An arginine on a loop of the target, paired with an aspartate from the binder, marked the site addressed here. The target was a STAS/SEC14 domain-containing protein from Myxococcota, possibly a single domain of it, and the binder was an antibody Fv with a heavy chain (HC) and a light chain (LC). All structures were computed, and effects on binding were inferred from those models rather than measured.

Target sequence: MFRGVSNSELGLAVGVFSGDSNTDADYARYVEWLSDLLARHRHLARPVLVQIVERGNPVPNARWRIRIAEAARAVPSDALFVLVSDSALVRGTARAIGWLAPRAYEMRVCADIEEGLSVVEAWRGVALPELRELHDRACGRVGQAL

Starting Fv: VH: DVQLQESGPSLVKPSQTLSLTCSVTGDSITRQYWSWIRKFPGNRLEYMGYVSSKGITKYNPSLKSRISITRDTSKNQYYLDLNSVTTEDTATYYCANDAGYYWGQGTLVTVSA VL: DIVLTQSPATLSVTPGNSVSLSCRASQSVSKALHWYQQKSHESPRLLIKYASRRESGIPSRFRGRGRGTRFRLSINSVETEDFGMYFCQQSFTRPLTFGGGTKLEIK

Co-folded model of the target and the binder:
């Protein structure tokens, strides 16, 4: 299952893949959300995207990895992309997601959410409690997630 | 501690290329984004551009194709080249990390005949 | 490009008094507005990020507020070390731009 949320005031976005499997509809929703996010944030300086793959959620198959990489071509050169997963397989595959021509944006791969949040705060140079709020929303803990 | 130091000529003739070096100590230039900013007479600041941790650059459109930022990771230095300068390029030039925490001392470059 | 207009251009103050510096953006920058101090013959020093978040080591007499197009930097009980230039900078929209500055000087 996929849920994504954003905070356009701070140029932050959090996406979460959860559960033991994803349908084609889940991946289509992710690609659509990502494409819409990048269009809405195209003027923003230094945007941040945190992508979380929760325990047990699988690596996307090759077809969906290609479509995700196609959408990611719109990620601007001053962006930060952080992938969070406790799975070495997911982290290794995420490093390989750069198999398309290199993009200028900064990519970080983290083993847990606290590390991921710390990376963003260090990159922005400021405490960002809004990141934890977005994470909670994406997980459905504090209201509706989209 | 991270320290930055600008170096280069203080006088450049019109139509020439202004070339500056930023020497970084206390961290690898491959770990951060690094930028150039200039301050004109009259205290106006202009963000010129950056080089990323991966060596990718982005420039302020106001400088168009006149600007180039490059780096040498073996020397832990990054560089500014500004082509076809005029007297309007007279300014104090600063290197900085892009987050704005570390700044060089600044170097005044005068463009005159 | 987003134009940041700072006012006043110059502010004369006796140490111990409080002041407020304005920064106005030509369009919304949300909370992505930052304040720098630059003393004579020194490099810029980051004071406040995202309108109100003081950097480590910055005295509590510096306070920022604002959102959208209107921002203020307040300095309570100005000290002699506070004199110099103050710049706002936005990081909401490319390219990054600075305000014209406010000179804080001794009366």
């Amino acid at each position: 299952m996929f849920r994504g949320v954003s905070n356009s005031e701070l140029g932050l976005a959090v996406g979460v893949f959860s559960g033991d499997s994803n349908t084609d509809a889940d991946y289509a929703r992710y690609v659509e959300w990502l494409s819409d996010l990048l269009a809405r944030h195209r003027h923003l300086a230094r945007p941040v995207l945190v992508q979380i793959v929760e325990r047990g959620n699988p690596v996307p198959n090759a077809r969906w990895r290609i479509r995700i990489a196609e959408a990611a071509r719109a990620v601007p050169s001053d962006a930060l992309f952080v992938l969070v997963s406790d799975s070495a397989l997911v982290r290794g595959t995420a490093r390989a997601i750069g198999w398309l021509a290199p993009r200028a944006y900064e990519m970080r791969v983290c083993a847990d959410i606290e590390e991921g949040l710390s990376v963003v705060e260090a990159w922005r140079g400021v405490a960002l409690p809004e990141l934890r709020e977005l994470h909670d929303r994406a997980c459905g803990r504090v209201g509706q997630a989209l | 501690d991270v320290q930055l130091q600008e170096s280069g000529p203080s006088l450049v003739k019109p139509s020439q290329t202004l070339s500056l070096t930023c020497s970084v100590t206390g961290d690898s230039i491959t770990r951060q984004y690094w930028s150039w900013i200039r301050k004109f007479p009259g205290n106006r600041l202009e963000y010129m551009g950056y080089v990323s941790s991966k060596g990718i650059t982005k420039y302020n459109p106001s400088l168009k194709s006149r600007i180039s930022i490059t780096r040498d990771t073996s020397k832990n230095q990054y560089y500014l080249d500004l082509n076809s300068v005029t007297t309007e390029d007279t300014a104090t030039y600063y290197c900085a990390n892009d987050a704005g925490y570390y700044w060089g001392q600044g170097t005044l470059v005068t463009v005159s005949a | 490009d987003i134009v940041l207009t700072q006012s006043p251009a110059t502010l004369s103050v006796t140490p111990g008094n409080s002041v407020s510096l304005s920064c106005r953006a030509s369009q919304s920058v949300s909370k992505a507005l930052h304040w720098y101090q630059q003393k004579s013959h020194e490099s810029p020093r980051l004071l406040i990020k995202y309108a109100s978040r003081r950097e480590s080591g910055i005295p509590s007499r510096f306070r920022g507020r604002g959102r959208g197009t209107r921002f203020r930097l307040s300095i309570n009980s100005v000290e002699t070390e506070d004199f110099g230039m103050y710049f706002c900078q936005q990081s909401f929209t490319r390219p990054l731009t600075f305000g014209g500055g406010t000179k804080l000087e001794i009366k």

Numbering is sequential along each chain, and residues without an HC or LC label belong to the target. Each step was compared with the baseline, the best design up to that point.

In the first step, LC S30H+R94W sharply decreased predicted affinity. LC Ser30, in CDR-L1, had rested against Glu9 and hydrogen-bonded to its backbone. LC Arg94, in CDR-L3, had hydrogen-bonded to the backbones of Arg42 and Leu44, lain against Ala45 and Pro76, and formed a salt bridge with Asp78. Tryptophan lacks the charge and flexible reach for that role, but the variant could not be placed reliably on the target, and neither substitution could be blamed individually.

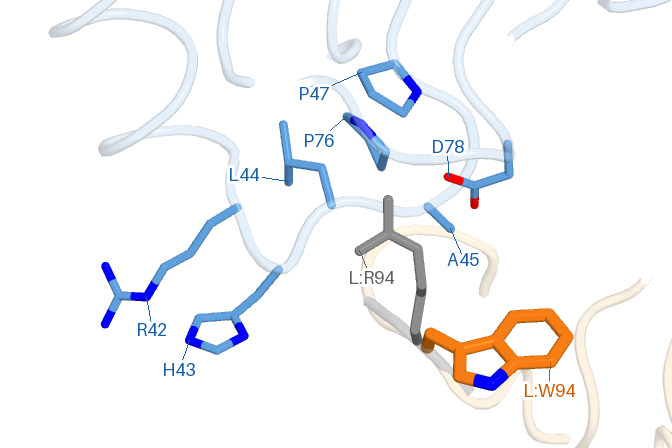
LC R94W near Arg42, Leu44, Ala45, Pro76 and Asp78, with the old side chain in gray, the new one in orange and target residues in blue. The close-ups each come from a single predicted structure, whose polar contacts are dashed; some don't hold up in repeat predictions, and the text doesn't count them.

With LC R94E alone, the complex was expected to be far less stable. Again no trustworthy binding arrangement emerged. Glutamate cannot donate hydrogen bonds to backbone carbonyls and would bring a negative charge toward Asp78, so it probably replaced attraction with repulsion.

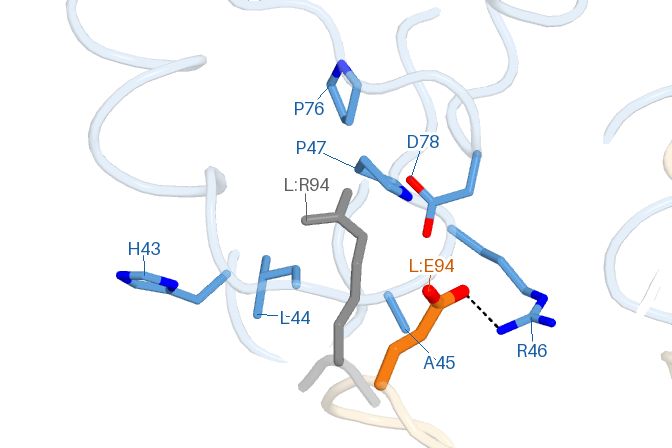
LC R94E beside Leu44, Ala45, Pro76 and Asp78.

LC E55Y+S91R appeared to impair modelled binding severely. LC Glu55, in CDR-L2, had only grazed Gly125, and LC Ser91, in CDR-L3, had been just within reach of Ala45. A long, positive side chain at LC 91 might have crowded or repelled Arg46, but the model was too uncertain to show this or to separate the substitutions.

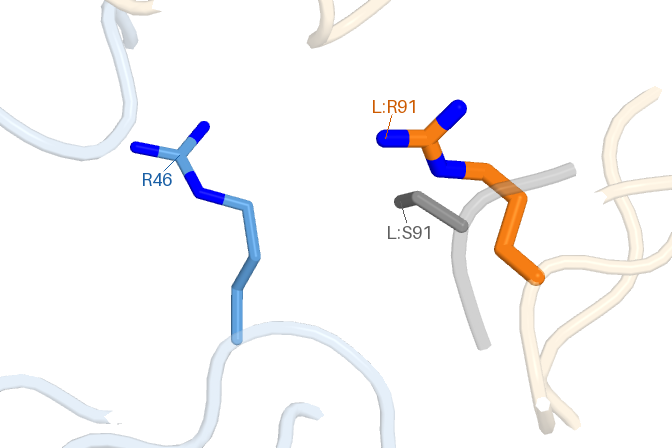
LC S91R with the target's Arg46.

Once HC K58V was made, the predicted interaction was strengthened. The CDR-H2 lysine had scarcely met Ser77, whereas valine sat against both Ser77 and Asp78. Nearby, HC Tyr33 gained a hydrogen bond to Trp123, HC Ser52 gained one to Glu106, and HC Tyr50 met Arg46. Hydrogen bonds from HC Tyr50 to Ser77 and from HC Lys54 to the Tyr105 backbone were lost. The compact, branched side chain seemed to let this region settle into a better fit, and the variant became the baseline.

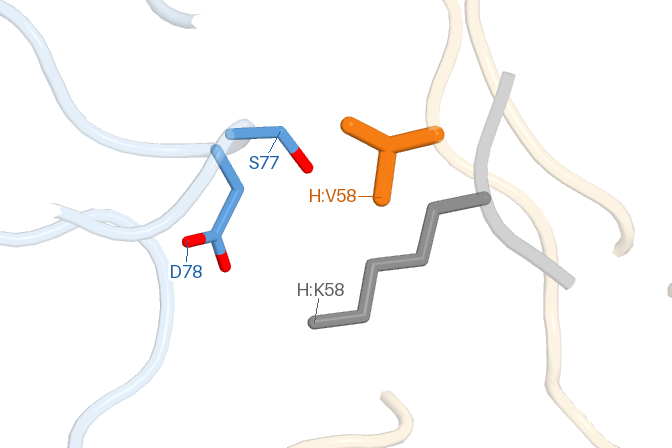
HC K58V next to Ser77 and Asp78.

On the next prediction, HC Y50F + LC T93Y made binding stronger. Phenylalanine in CDR-H2 kept the ring contacts with Arg46 and Asp78, shedding a hydroxyl that no longer bonded to Ser77. In CDR-L3, LC Thr93 had only brushed His43 and Ala45, while tyrosine lay against His43 and Leu44. LC Lys31 also gained a salt bridge with Glu130. Fuller coverage of the His43 loop may have helped, though the credit could not be divided. Both substitutions were carried forward.

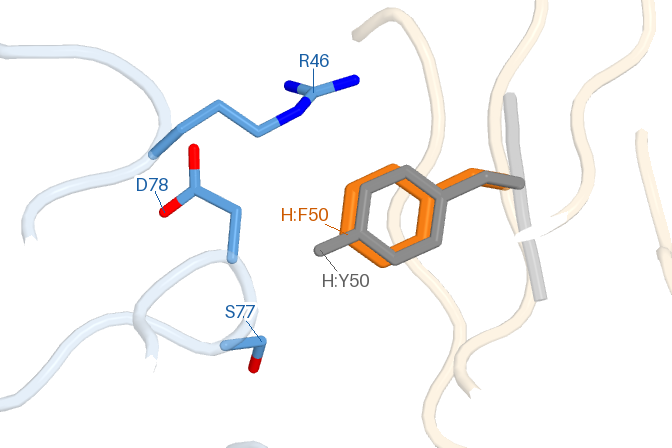
HC Y50F among Arg46, Ser77 and Asp78.

The variant HC Y101H + LC E55M increased predicted affinity. Histidine in CDR-H3 did what tyrosine had done, touching Gly125 and hydrogen-bonding to its backbone. The visible difference was at LC 55, where a glutamate with little contact gave way to a methionine against Val126. A flexible, nonpolar side chain suits an exposed valine, which offered a plausible explanation, although neither substitution was tested alone. Both joined the baseline.

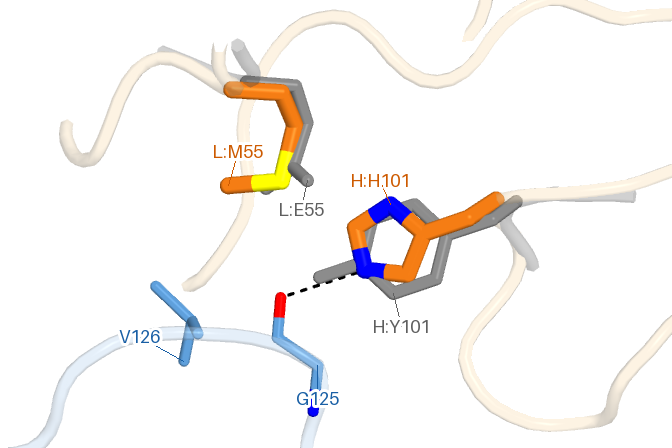
HC Y101H and LC E55M beside Gly125 and Val126.

With HC Y33H + LC F92Y, the complex was expected to be about as stable as before. The smaller CDR-H1 ring still touched Trp123 but lost its hydrogen bond there and its contact with Glu106. LC Tyr92, in CDR-L3, kept the phenylalanine's contacts with Glu9 and Leu44 and its main-chain hydrogen bond with Ala45, and added a hydrogen bond to the Ser8 backbone. Gain and loss may have cancelled, or both may have been minor. The baseline was unchanged.

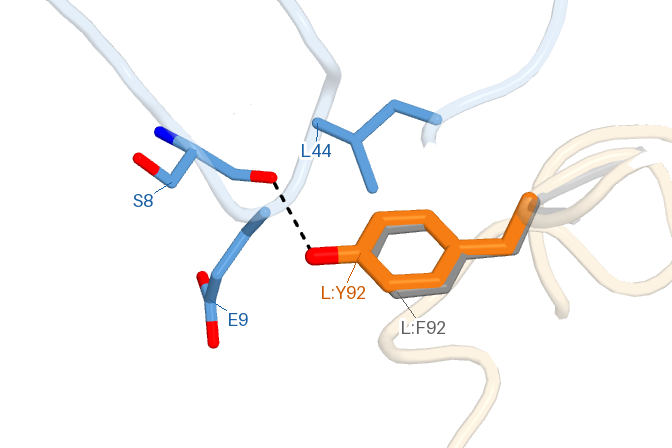
LC F92Y with Ser8, Glu9 and Leu44.

HC F50K+S52Y appeared to impair predicted binding. Lysine replaced the ring against Arg46 and Asp78 with a positive charge close to Arg46. HC Tyr52 traded the serine's hydrogen bond to Glu106 for one to the Asp78 backbone, and pressed against Asp78, Glu106 and Trp123. Hydrogen bonds from HC Tyr47 to Arg46 and from the HC Lys54 backbone to Glu106 also disappeared. Repulsion, added bulk or both could have outweighed the new contacts, and the pair was dropped.

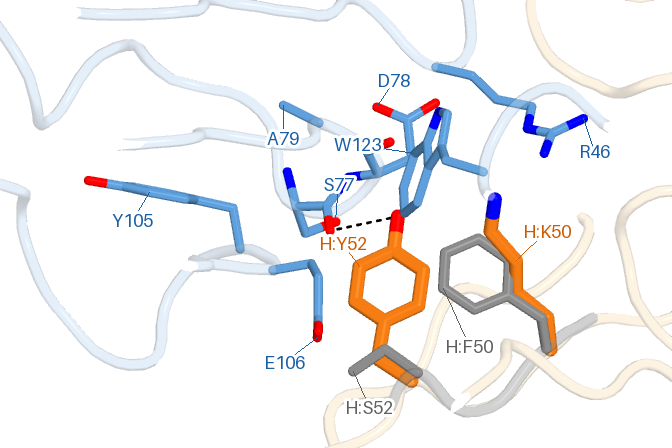
HC S52Y and HC F50K near Arg46, Asp78, Glu106 and Trp123.

Once LC F92Y+R94Y was made, the modelled interaction was badly undermined. LC Tyr92 made the same contacts as in its earlier appearance, including the bond to Ser8. LC Tyr94 touched only Ala45, giving up the Asp78 salt bridge, the Pro76 contact and the bonds to the Arg42 and Leu44 backbones. Losing the arginine was the likelier cause, in keeping with the other replacements at that position.

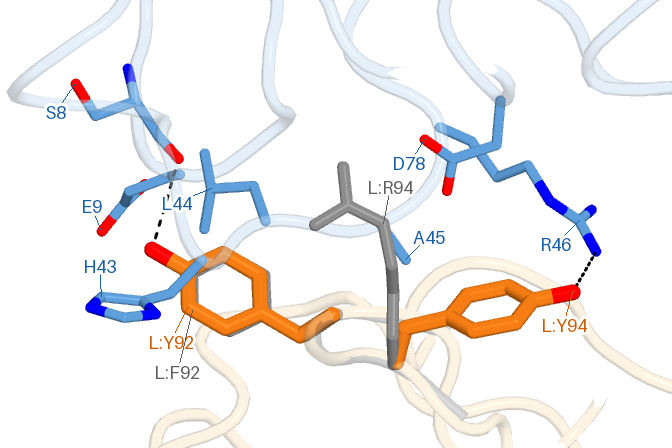
LC R94Y and LC F92Y with Ser8, Glu9, Leu44, Ala45 and Asp78.

According to the prediction, LC Y50R made binding much weaker. The CDR-L2 tyrosine had lain against Leu10, Arg124 and Val126 and hydrogen-bonded to Arg124. Arginine still reached Leu10 and Val126 and formed a salt bridge with Glu130, but it left Arg124, and LC Met55 lost touch with Val126. Glu130 was already paired with LC Lys31 and LC Arg53, so another positive partner probably added too little to make up for the ring.

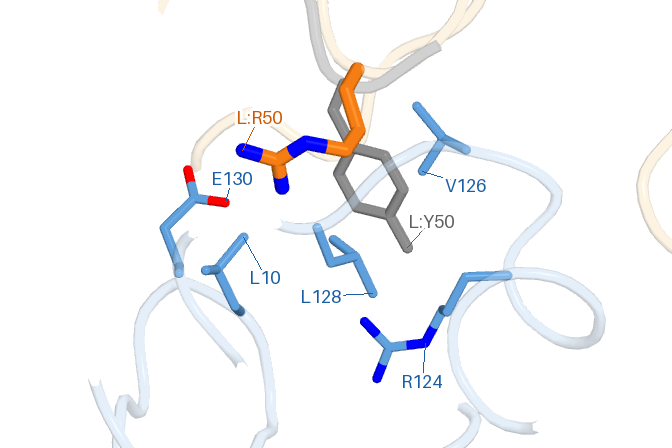
LC Y50R among Leu10, Arg124, Val126 and Glu130.

The variant HC F50N roughly matched the baseline in predicted affinity. Asparagine kept only a faint contact with Arg46, where phenylalanine had covered both Arg46 and Asp78. The contacts did not explain this tolerance, but it suggested that the ring was dispensable and that its loss alone had not caused the setback with HC F50K+S52Y. Phenylalanine was retained.

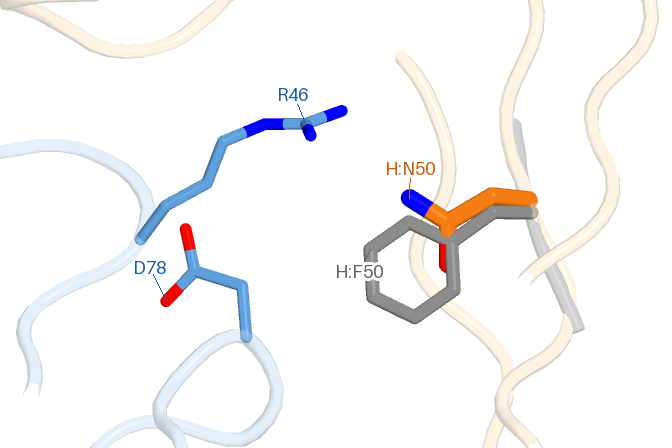
HC F50N beside Arg46 and Asp78.

With HC I56Y + LC Y93T, the complex was expected to be less stable. Tyrosine in CDR-H2 met Ala104 and Tyr105 just as isoleucine had, so its extra size found no new partner. Restoring threonine at LC 93 exchanged a firm contact with His43 for glancing ones with His43 and Ala45. That loss may have mattered, but its effect was not isolated. Neither substitution was kept.

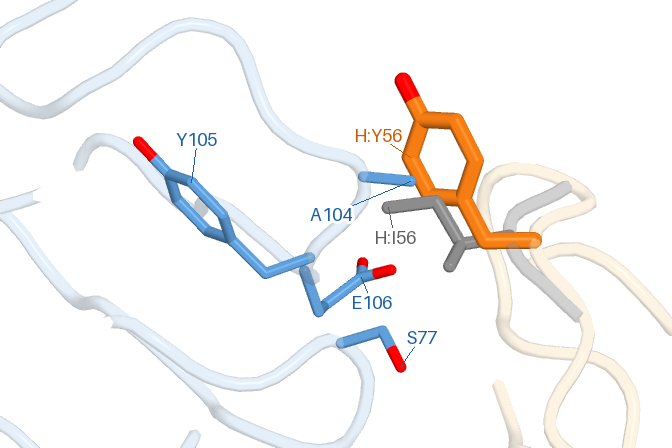
HC I56Y near Ser77, Ala104, Tyr105 and Glu106.

HC D98E + LC Y93T appeared to impair modelled binding greatly. The LC threonine again made little contact with His43. In CDR-H3, glutamate preserved the salt bridge with Arg46 and lay against it, yet HC Tyr47 lost its hydrogen bond to that arginine, and HC Phe50 and LC Leu96 lost contact with it. The extra methylene may have pushed Arg46 away from these neighbours. The drop exceeded that of the previous step, which shared LC Y93T, hinting that the length of the acid mattered.

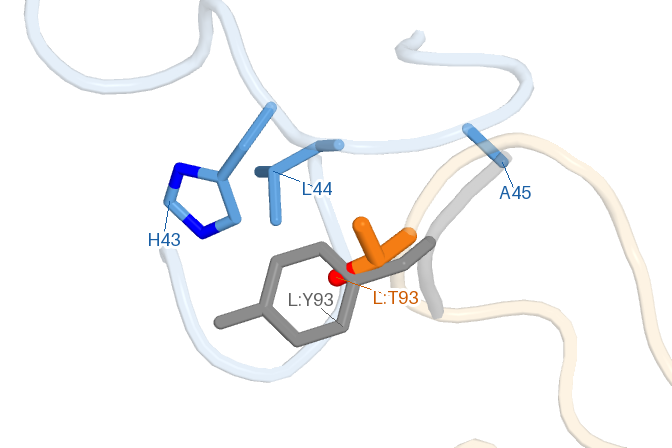
LC Y93T beside His43, Leu44 and Ala45.

On its prediction, LC Y93K made binding essentially no different. Lysine lay against His43 as tyrosine had, presumably using its long aliphatic stem. Reach therefore seemed more important here than aromatic character. The baseline kept its tyrosine.

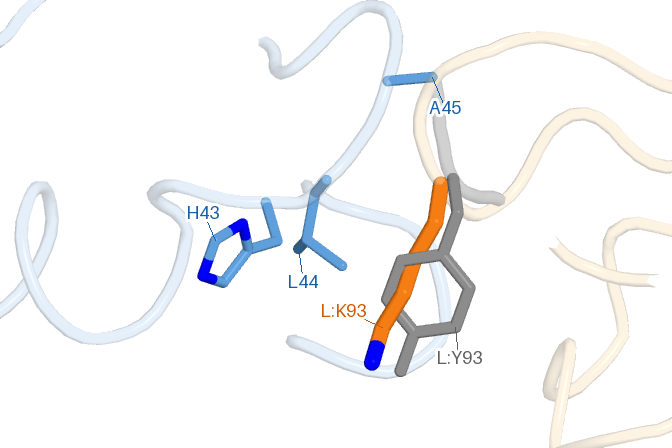
LC Y93K next to His43, Leu44 and Ala45.

The best design overall carried HC Y50F+K58V+Y101H and LC E55M+T93Y. Its interface was modelled with confidence, and its predicted binding was far better than that of the starting Fv.

Final Fv: VH: DVQLQESGPSLVKPSQTLSLTCSVTGDSITRQYWSWIRKFPGNRLEYMGFVSSKGITVYNPSLKSRISITRDTSKNQYYLDLNSVTTEDTATYYCANDAGHYWGQGTLVTVSA VL: DIVLTQSPATLSVTPGNSVSLSCRASQSVSKALHWYQQKSHESPRLLIKYASRRMSGIPSRFRGRGRGTRFRLSINSVETEDFGMYFCQQSFYRPLTFGGGTKLEIK

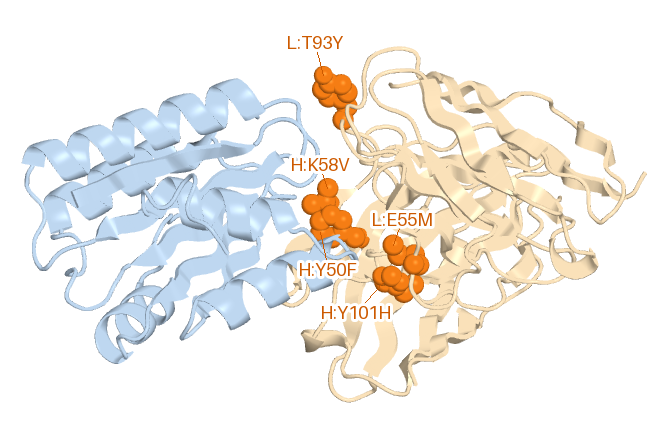
The whole final complex, with the target in pale blue, the binder in pale orange and side chains that differ from the start as orange spheres.

Taken together, the predictions favored arginine at LC 94, linking Asp78 to the backbone around Arg42 and Leu44, and tyrosine at LC 50, against Leu10, Arg124 and Val126. Arg46 seemed best served by a short aspartate at HC 98, with HC Tyr47 and LC Leu96 around it and an uncharged residue at HC 50. Compact valine was favored at HC 58. Evidence from paired substitutions also supported methionine at LC 55 against Val126 and a side chain at LC 93 long enough to cover His43. The models argued against replacing LC Arg94 with an acid or an aromatic ring, and against trading LC Tyr50 for another salt bridge. More tentatively, they disfavored lengthening HC Asp98 or bringing positive charge close to Arg46.